# Nanobody substitutions against a Flavobacteriaceae response regulatory domain

The binder covered a largely helical surface of a response regulatory domain-containing protein from Flavobacteriaceae, where aromatic and aliphatic side chains lay beside polar loops and acidic residues.

Target sequence: MAENTRILVVDDDSGIGEMLKTLLEFYGFEVTVSEKPDETEEIIKEKNIDLVMLDMLISGVNGTDVCARLRKNEATSEIPILMMSALHDAGLKCRNAGANDFIAKPFEMEDLIAKINKILDKKESQS

Starting nanobody (VHH) sequence: QVQLVETGGGLVQPGGSLRLSCTASGFTFRYSVMNWVRQAPGKGLEWLSRIGVHRAPTKYADSVKGRFTISRDNAKNTLYLQMNSLQPDDTAVYFCARADFDLLTMIPYFDSWGQGTQVTVSS

Folding the sequences together gives this model.
Amino acid sequence: MAENTRILVVDDDSGIGEMLKTLLEFYGFEVTVSEKPDETEEIIKEKNIDLVMLDMLISGVNGTDVCARLRKNEATSEIPILMMSALHDAGLKCRNAGANDFIAKPFEMEDLIAKINKILDKKESQS
Amino acid sequence: QVQLVETGGGLVQPGGSLRLSCTASGFTFRYSVMNWVRQAPGKGLEWLSRIGVHRAPTKYADSVKGRFTISRDNAKNTLYLQMNSLQPDDTAVYFCARADFDLLTMIPYFDSWGQGTQVTVSS
């Protein structure tokens, strides 16, 4: 029996993190929430994370810098990344930093699930 | 628009097996959490099993765990329930149901149901 797909949510707002954990667990994902962007690589390895949801603004850290850092680290360079932003037009900036896609806040549940699954489906078809 | 159609019910002897199917249309099946629910004569609805979206993780009610297996074929938009070791108290109408999540209340609910298929286990 396959293990659940594992998502890491990196967002310094604990309420958003808990909401996303509840929502994504309903859909069958296993979810880890982190408020500390400098722990991201360690958690990815330790928990065998399949996809990272990464907020653009994390306690004064620009999430696009975190995304770029993950792409430069050989151990995490291929991990699927969905960036989250309250900025409607953040898509190009997120993609230029190396994210697979982005989603604007507030988001619709159907849109979030579709984006996550499309990213995961594409990665599995390439492996 | 949304349609769920269950098939595969029938009469079986105790200890027997059946495989139920639910064909879905009118929505993106592969992105939906799907469930099996039953209603025995004179009883309320009983949730049996749920299957998630990516890698299809499953959960089961204790009453059917080990005997029933939920699965999905996303290419055919079809949900399955393999039922083994059937007993008379498994007699019920079996429904497939699509679950949704209400973001305002943070509570899941069933937003679409099929017409059901009758399973009768007679000793």

All structures and changes in binding were predicted by computation, and none was checked by experiment. Numbering is sequential along each chain, not by an antibody scheme. Each candidate was made from, and compared with, the best design so far, called the incumbent.

At the start, the binder's CDR3 covered target Met19, Thr22, Leu23, Phe26 and Met109. CDR2 ran alongside target Tyr27 to Phe29 and reached the acidic Asp50 and Glu124. CDR1 met target Ala114, Asn117 and Asp121, while its Val33 rested on target Phe26 and Tyr27.

## Candidate 1: A99G

Relative to the starting design, A99G was predicted to be neutral for binding. Binder Ala99 had rested against target Phe26, which glycine only grazed, so the methyl group apparently contributed little. The starting design remained the incumbent.

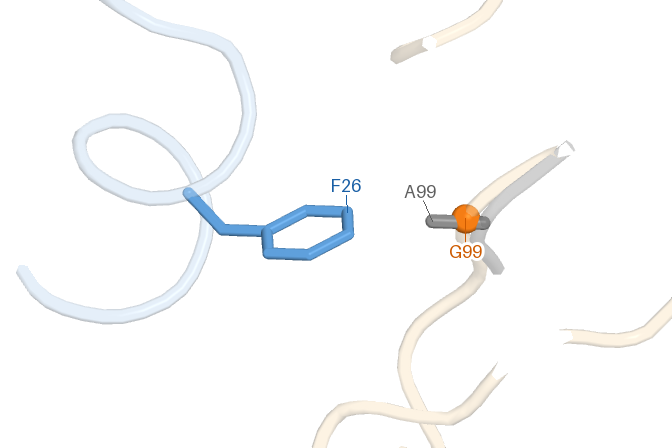
A99G beside target Phe26, with the old side chain in gray, the new residue in orange and the target in blue. These views use one predicted model apiece and draw its polar contacts as dashes; a bond that most other predictions lack is treated as absent in the text.

## Candidate 2: R30Q/F101M

Judged against the incumbent, R30Q/F101M conferred essentially no change in predicted binding and was not kept. Binder Gln30 lacked the arginine's salt bridge to target Asp121. Binder Met101 still met target Leu23 and Phe26 but gave up Thr22 and Met109. A new contact between binder Met106 and target Leu23 may have offset these losses.

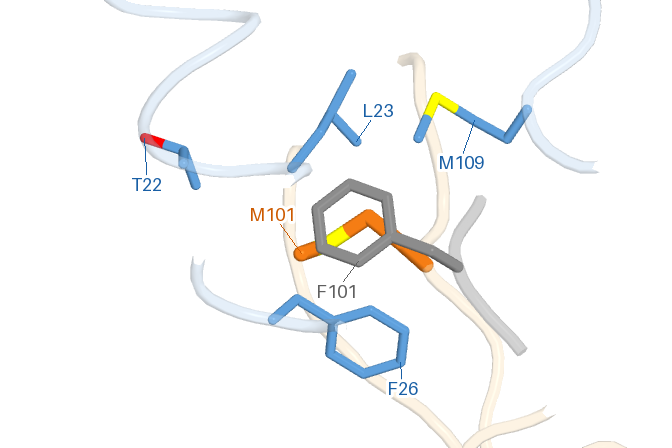
F101M with target Thr22, Leu23, Phe26 and Met109.

## Candidate 3: V53W/H54T

The binder was altered by V53W/H54T, and its predicted grip loosened greatly. Binder Val53 had lain against target Tyr27 and Phe29, with a backbone hydrogen bond to Tyr27. Binder His54 had hydrogen-bonded to target Thr5 and Glu124 while nestling among Thr5, Phe29 and Leu120. The variant could not be placed reliably and was dropped. Crowding by tryptophan and loss of the imidazole were both plausible causes.

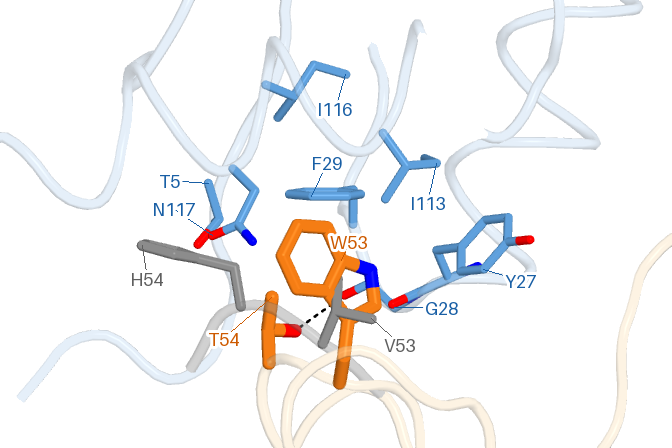
V53W/H54T near target Thr5, Tyr27, Gly28 and Phe29.

## Candidate 4: D100S

All told, the D100S variant was predicted to bind more strongly, and it became the incumbent. Binder Asp100 had only brushed target Phe26, Tyr27 and Met109, and serine similarly skimmed Phe26 and Met109, so contacts did not explain the gain. A neutral side chain may have been easier to desolvate than a carboxylate beside this nonpolar patch.

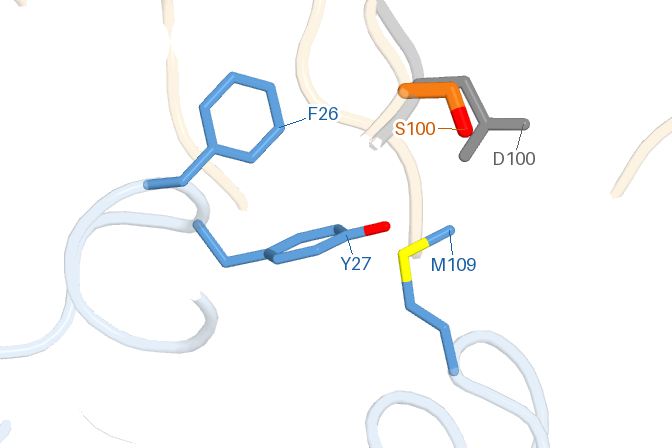
D100S with target Phe26, Tyr27 and Met109.

## Candidate 5: F101W

Relative to the incumbent, F101W was predicted to be detrimental and was set aside. Like binder Phe101, the tryptophan touched target Thr22, Leu23 and Phe26, but it lost Met109. Binder Arg55 gained a hydrogen bond to the target Glu3 backbone, and binder Met106 reached target Leu23, without making up the difference. The larger ring probably fitted this site less well.

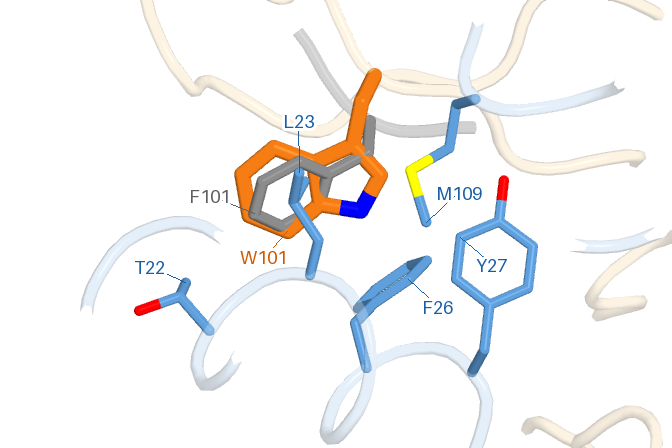
F101W among target Thr22, Leu23, Phe26, Tyr27 and Met109.

## Candidate 6: R30G/H54Y/R55G

Against the incumbent, R30G/H54Y/R55G conferred greatly diminished predicted binding and was discarded. The glycines erased the salt bridges from binder Arg30 to target Asp121 and from binder Arg55 to target Asp50 and Glu124. Binder Tyr54 stayed against target Thr5 and Phe29 and reached Asn117 and Lys122, but left Leu120 and traded the histidine's hydrogen bonds for one to Asn117.

The pose shifted, bringing binder Tyr31 onto target Ile113 and binder Met106 onto target Leu23. Lost charge pairing may have contributed to the decline, though no substitution was isolated.

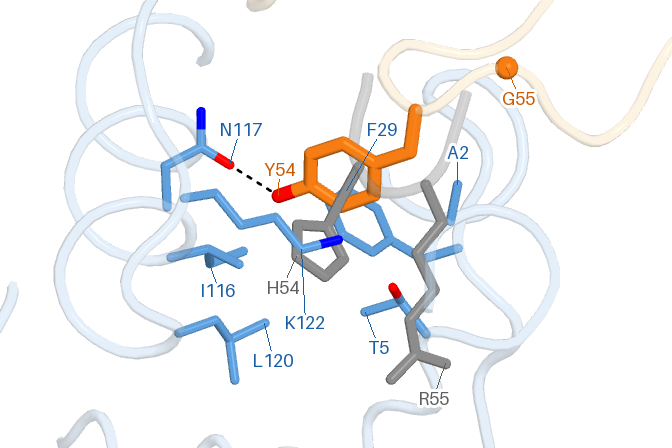
H54Y/R55G near target Thr5, Phe29, Asn117, Leu120 and Lys122.

## Candidate 7: V53T/A99G/F101L

With V53T/A99G/F101L, the binder's modelled grip tightened, and all three substitutions were carried forward. Binder Thr53 gave up valine's packing against target Tyr27 and Phe29, but kept the backbone pairing with Tyr27 and added a hydrogen bond to that residue's backbone. Threonine offers a hydroxyl on a frame shaped much like valine.

Binder Leu101 retained target Leu23, Phe26 and Met109 while releasing Thr22, and binder Gly99 drew back from target Phe26. Since A99G alone had been neutral, the gain probably arose at position 53, position 101 or both.

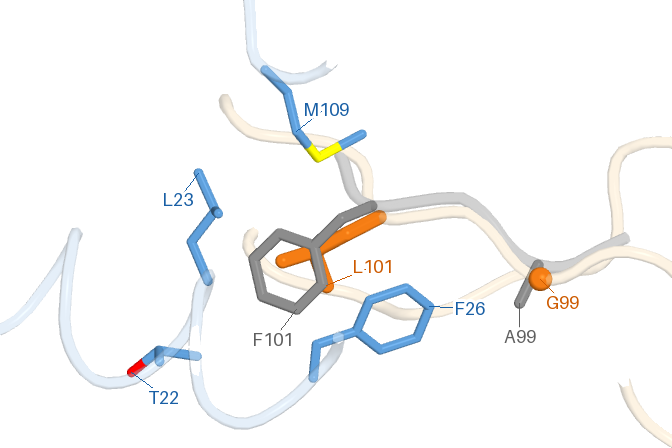
F101L and A99G with target Thr22, Leu23, Phe26 and Met109.

## Candidate 8: Y31D/I107E

Overall, the Y31D/I107E variant was computed to bind more strongly and became the incumbent. Binder Tyr31 had leaned on target Ala114 and Asn117. Aspartate kept the Ala114 contact and hydrogen-bonded to Asn117, whose amide is a natural donor for a carboxylate.

Binder position 107 made no lasting target contact before or after, although an indirect contribution could not be excluded. The gain came despite binder Thr53 losing its added hydrogen bond and binder Leu103 leaving target Leu23.

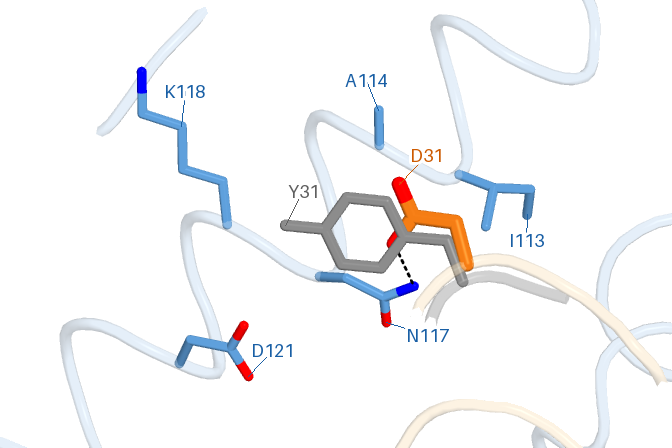
Y31D beside target Ile113, Ala114, Asn117, Lys118 and Asp121.

## Candidate 9: R30K/D31S

R30K/D31S was expected to be strongly detrimental relative to the incumbent and was not kept. Binder Lys30 preserved the salt bridge to target Asp121. Binder Ser31, however, lost the packing against target Ala114 and the hydrogen bond to Asn117, leaving only glancing contacts. This suggested that serine was too short or lacked the needed charge, although lysine may also have been an imperfect replacement for arginine.

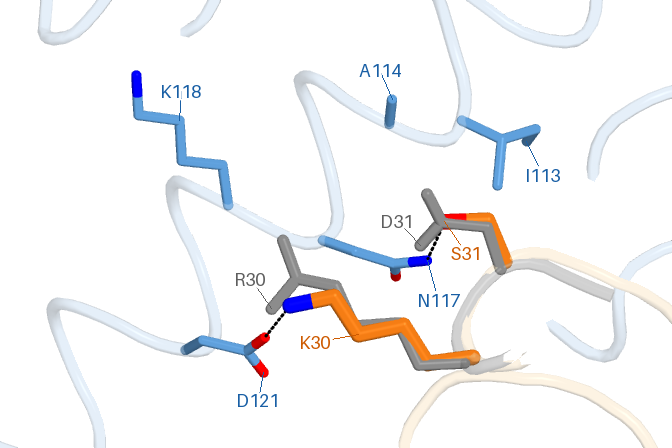
R30K/D31S with target Ala114, Asn117 and Asp121.

## Candidate 10: D31R/R55K

Compared with the incumbent, D31R/R55K conferred much weaker predicted binding and was rejected. Binder Asp31 had engaged target Ala114 and Asn117, and binder Arg55 had paired with target Asp50. No dependable pose emerged to show what replaced these contacts. Reversing the charge and lengthening the side chain at position 31 was the more drastic change, but its effect could not be separated from the lysine's.

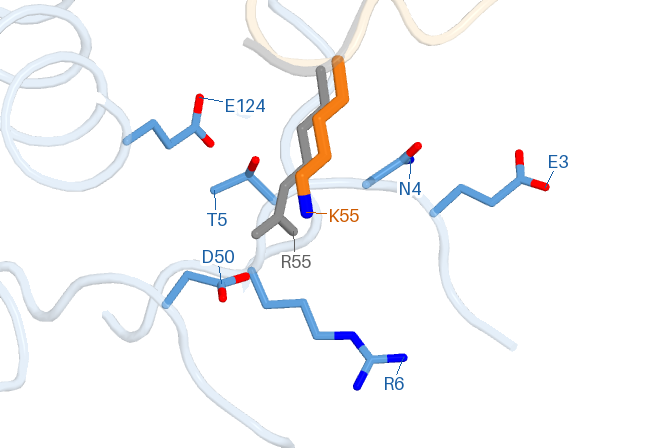
R55K near target Glu3, Thr5, Asp50 and Glu124.

## Candidate 11: R30N/R50I

The binder was changed by R30N/R50I, and its computed hold slackened sharply. In the incumbent, binder Arg50 lay against target Phe26 and hydrogen-bonded to its backbone, while binder Arg30 paired with target Asp121. An isoleucine side chain cannot donate that hydrogen bond, and asparagine cannot form a salt bridge. These remained chemical inferences, because the variant's placement was uncertain. It was dropped.

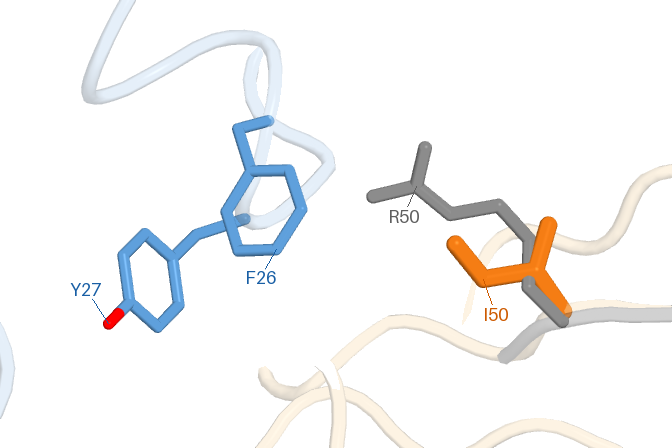
R50I beside target Phe26 and Tyr27, with the variant laid onto the earlier design's pose.

## Candidate 12: G52N

All told, the G52N variant was predicted to bind far more weakly, so glycine stayed. Binder Gly52 had only grazed target Tyr27, and asparagine made similarly faint contact with Phe26, Tyr27 and Gly28. The larger changes were nearby: binder Thr53 lost its backbone bond to target Tyr27, binder His54 its packing against target Thr5, and binder Pro57 its contact with target Gly28.

A new backbone bond between binder Arg55 and target Thr5 did not compensate. The added side chain seemed to have unseated CDR2.

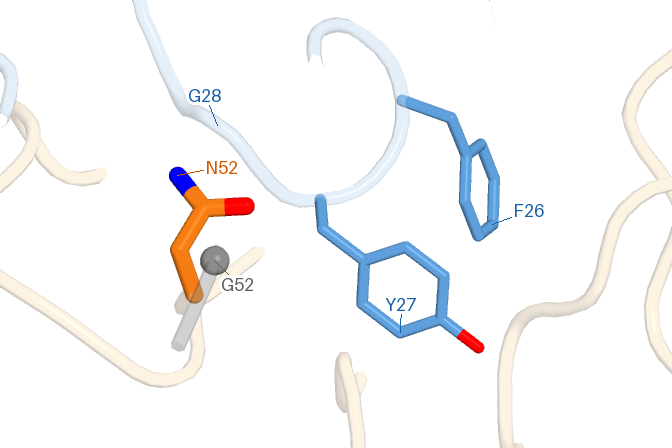
G52N with target Phe26, Tyr27 and Gly28.

## Candidate 13: T53N/L101F

Relative to the incumbent, T53N/L101F was predicted to be highly detrimental and was discarded. Binder Asn53 kept the backbone bond to target Tyr27 and added contact with Phe29, while binder Phe101 gained target Thr22 but lost Met109. Binder Leu103 picked up target Met19 and Leu23, and binder Asp31 slipped off target Ala114. These mixed changes did not readily explain so large a drop, particularly as earlier incumbents had carried Phe101.

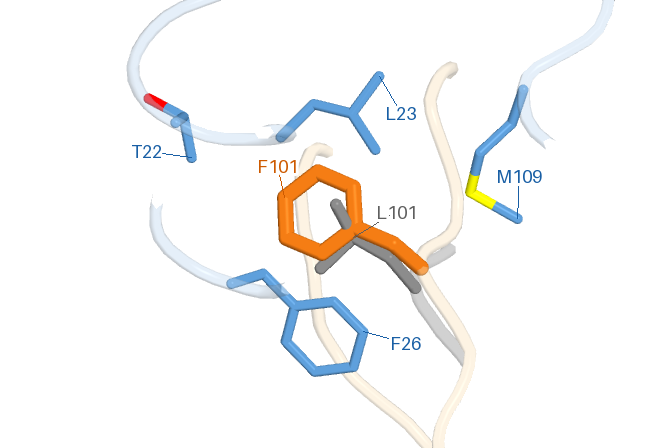
L101F among target Thr22, Leu23, Phe26 and Met109.

## Candidate 14: G52A/L103K

Judged against the incumbent, G52A/L103K conferred no appreciable change in modelled binding and was not adopted. Binder Ala52 lightly touched target Tyr27 and Gly28, and the neighbouring backbone bond survived, suggesting room for a methyl group. Binder Lys103 exchanged nonpolar contact with target Met109 for a salt bridge to Glu108, possibly an even trade. Binder Arg55 also gained a hydrogen bond to target Thr5, while binder Pro57 and Met106 met target Asn4 and Leu23, respectively.

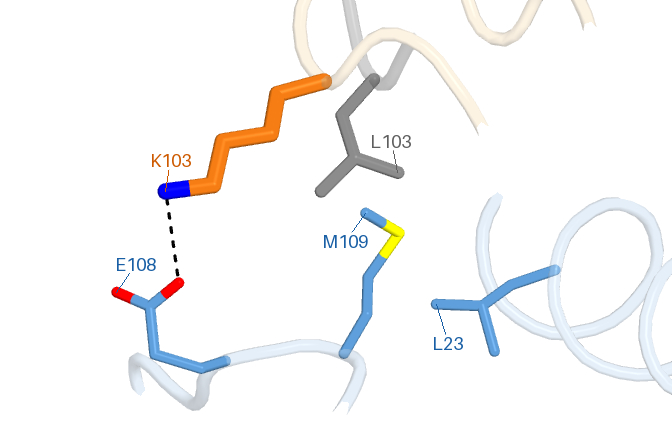
L103K with target Leu23, Glu108 and Met109.

## Candidate 15: G52I/H54N/S100L

After G52I/H54N/S100L, the binder's predicted grip was far looser, and the incumbent stood. Binder Ile52 pressed on target Tyr27, and binder Thr53 lost its backbone bond there, as it had with G52N. Binder Asn54 retained only a faint touch on target Glu124 from the histidine's network, while binder Leu100, like serine, hardly engaged the target.

Binder Arg55 switched from target Asp50 to Asp121, and binder Asp31 left target Ala114. A salt bridge from binder Arg98 to target Glu110 and contact between binder Leu101 and target Thr22 appeared, but disruption of CDR2 probably outweighed them.

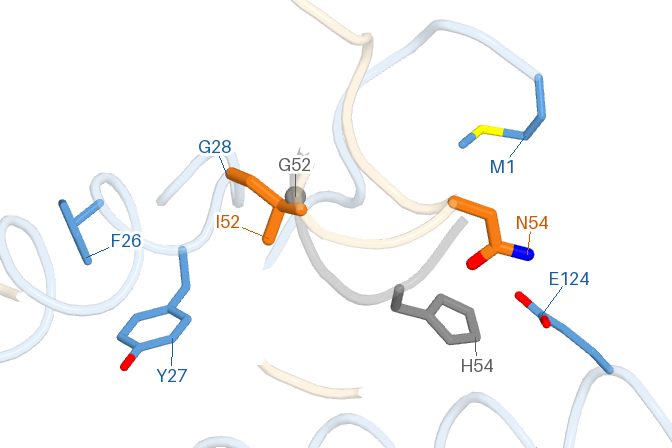
G52I/H54N near target Phe26, Tyr27, Gly28 and Glu124, with the old binder laid onto the new pose.

## Candidate 16: R55N/S100H/P108A

Taken together, R55N/S100H/P108A gave a variant expected to bind far more weakly, which was not kept. Binder Asn55 lost the salt bridge to target Asp50 and merely brushed Ala2. Binder His54 stopped packing against target Thr5, though binder Pro57 gained target Asn4. Binder His100 remained peripheral, and binder Ala108 kept proline's contact with target Phe26. The lost salt bridge was the most visible possible cause, but removing proline might also have made CDR3 more flexible.

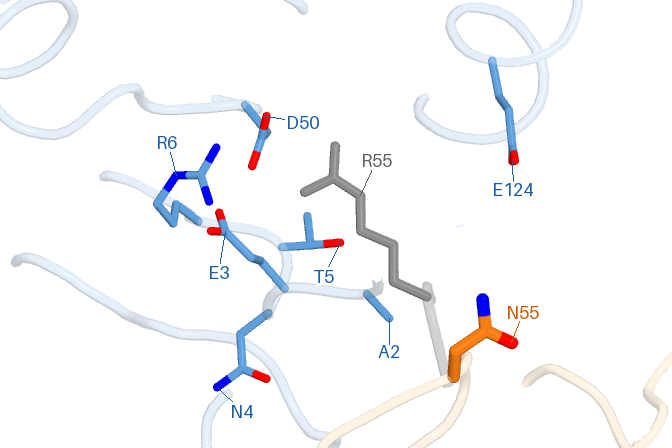
R55N near target Ala2, Asn4, Thr5, Asp50 and Glu124.

## The resulting design

The best design was candidate 8, carrying Y31D/V53T/A99G/D100S/F101L/I107E. It was predicted to bind far better than the starting nanobody, with moderate confidence in the modelled interface.

Final sequence: QVQLVETGGGLVQPGGSLRLSCTASGFTFRDSVMNWVRQAPGKGLEWLSRIGTHRAPTKYADSVKGRFTISRDNAKNTLYLQMNSLQPDDTAVYFCARGSLDLLTMEPYFDSWGQGTQVTVSS

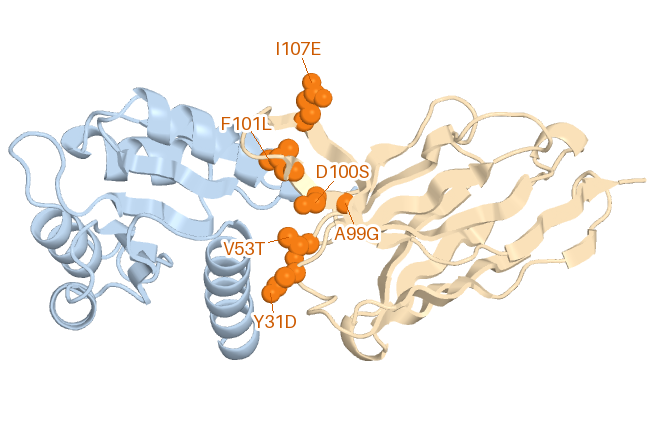
The final complex, with the target in pale blue, the binder in pale orange and side chains that differ from the start as orange spheres.

## What this target wants from a binder

The predictions favored nonpolar cover for target Thr22, Leu23, Phe26, Tyr27 and Met109, supplied by binder Val33, Leu101, Leu103, Met106 and Pro108. At binder position 101, leucine belonged to an improved combination, whereas tryptophan was unfavorable. Serine was preferred to aspartate at position 100, the only gain traced to a single substitution. Position 99 accepted alanine or glycine, and position 103 tolerated lysine alongside G52A.

In CDR2, the predictions favored a close backbone fit: glycine or possibly alanine at binder position 52, a compact branched residue such as threonine at 53 to pair with target Tyr27, and histidine at 54 to combine packing with hydrogen bonds to target Thr5 and Glu124. Around this core, the favored design paired binder Arg30 with target Asp121, binder Asp31 with target Asn117, binder Arg50 with the target Phe26 backbone, and binder Arg55 with target Asp50. Of these, the Arg30 bridge appeared dispensable in one combination.

The predictions argued most directly against asparagine at binder position 52 and tryptophan at 101. On evidence from combined substitutions only, they also discouraged isoleucine at 52, tryptophan or asparagine at 53, and replacing binder Asp31, Arg50, His54 or Arg55.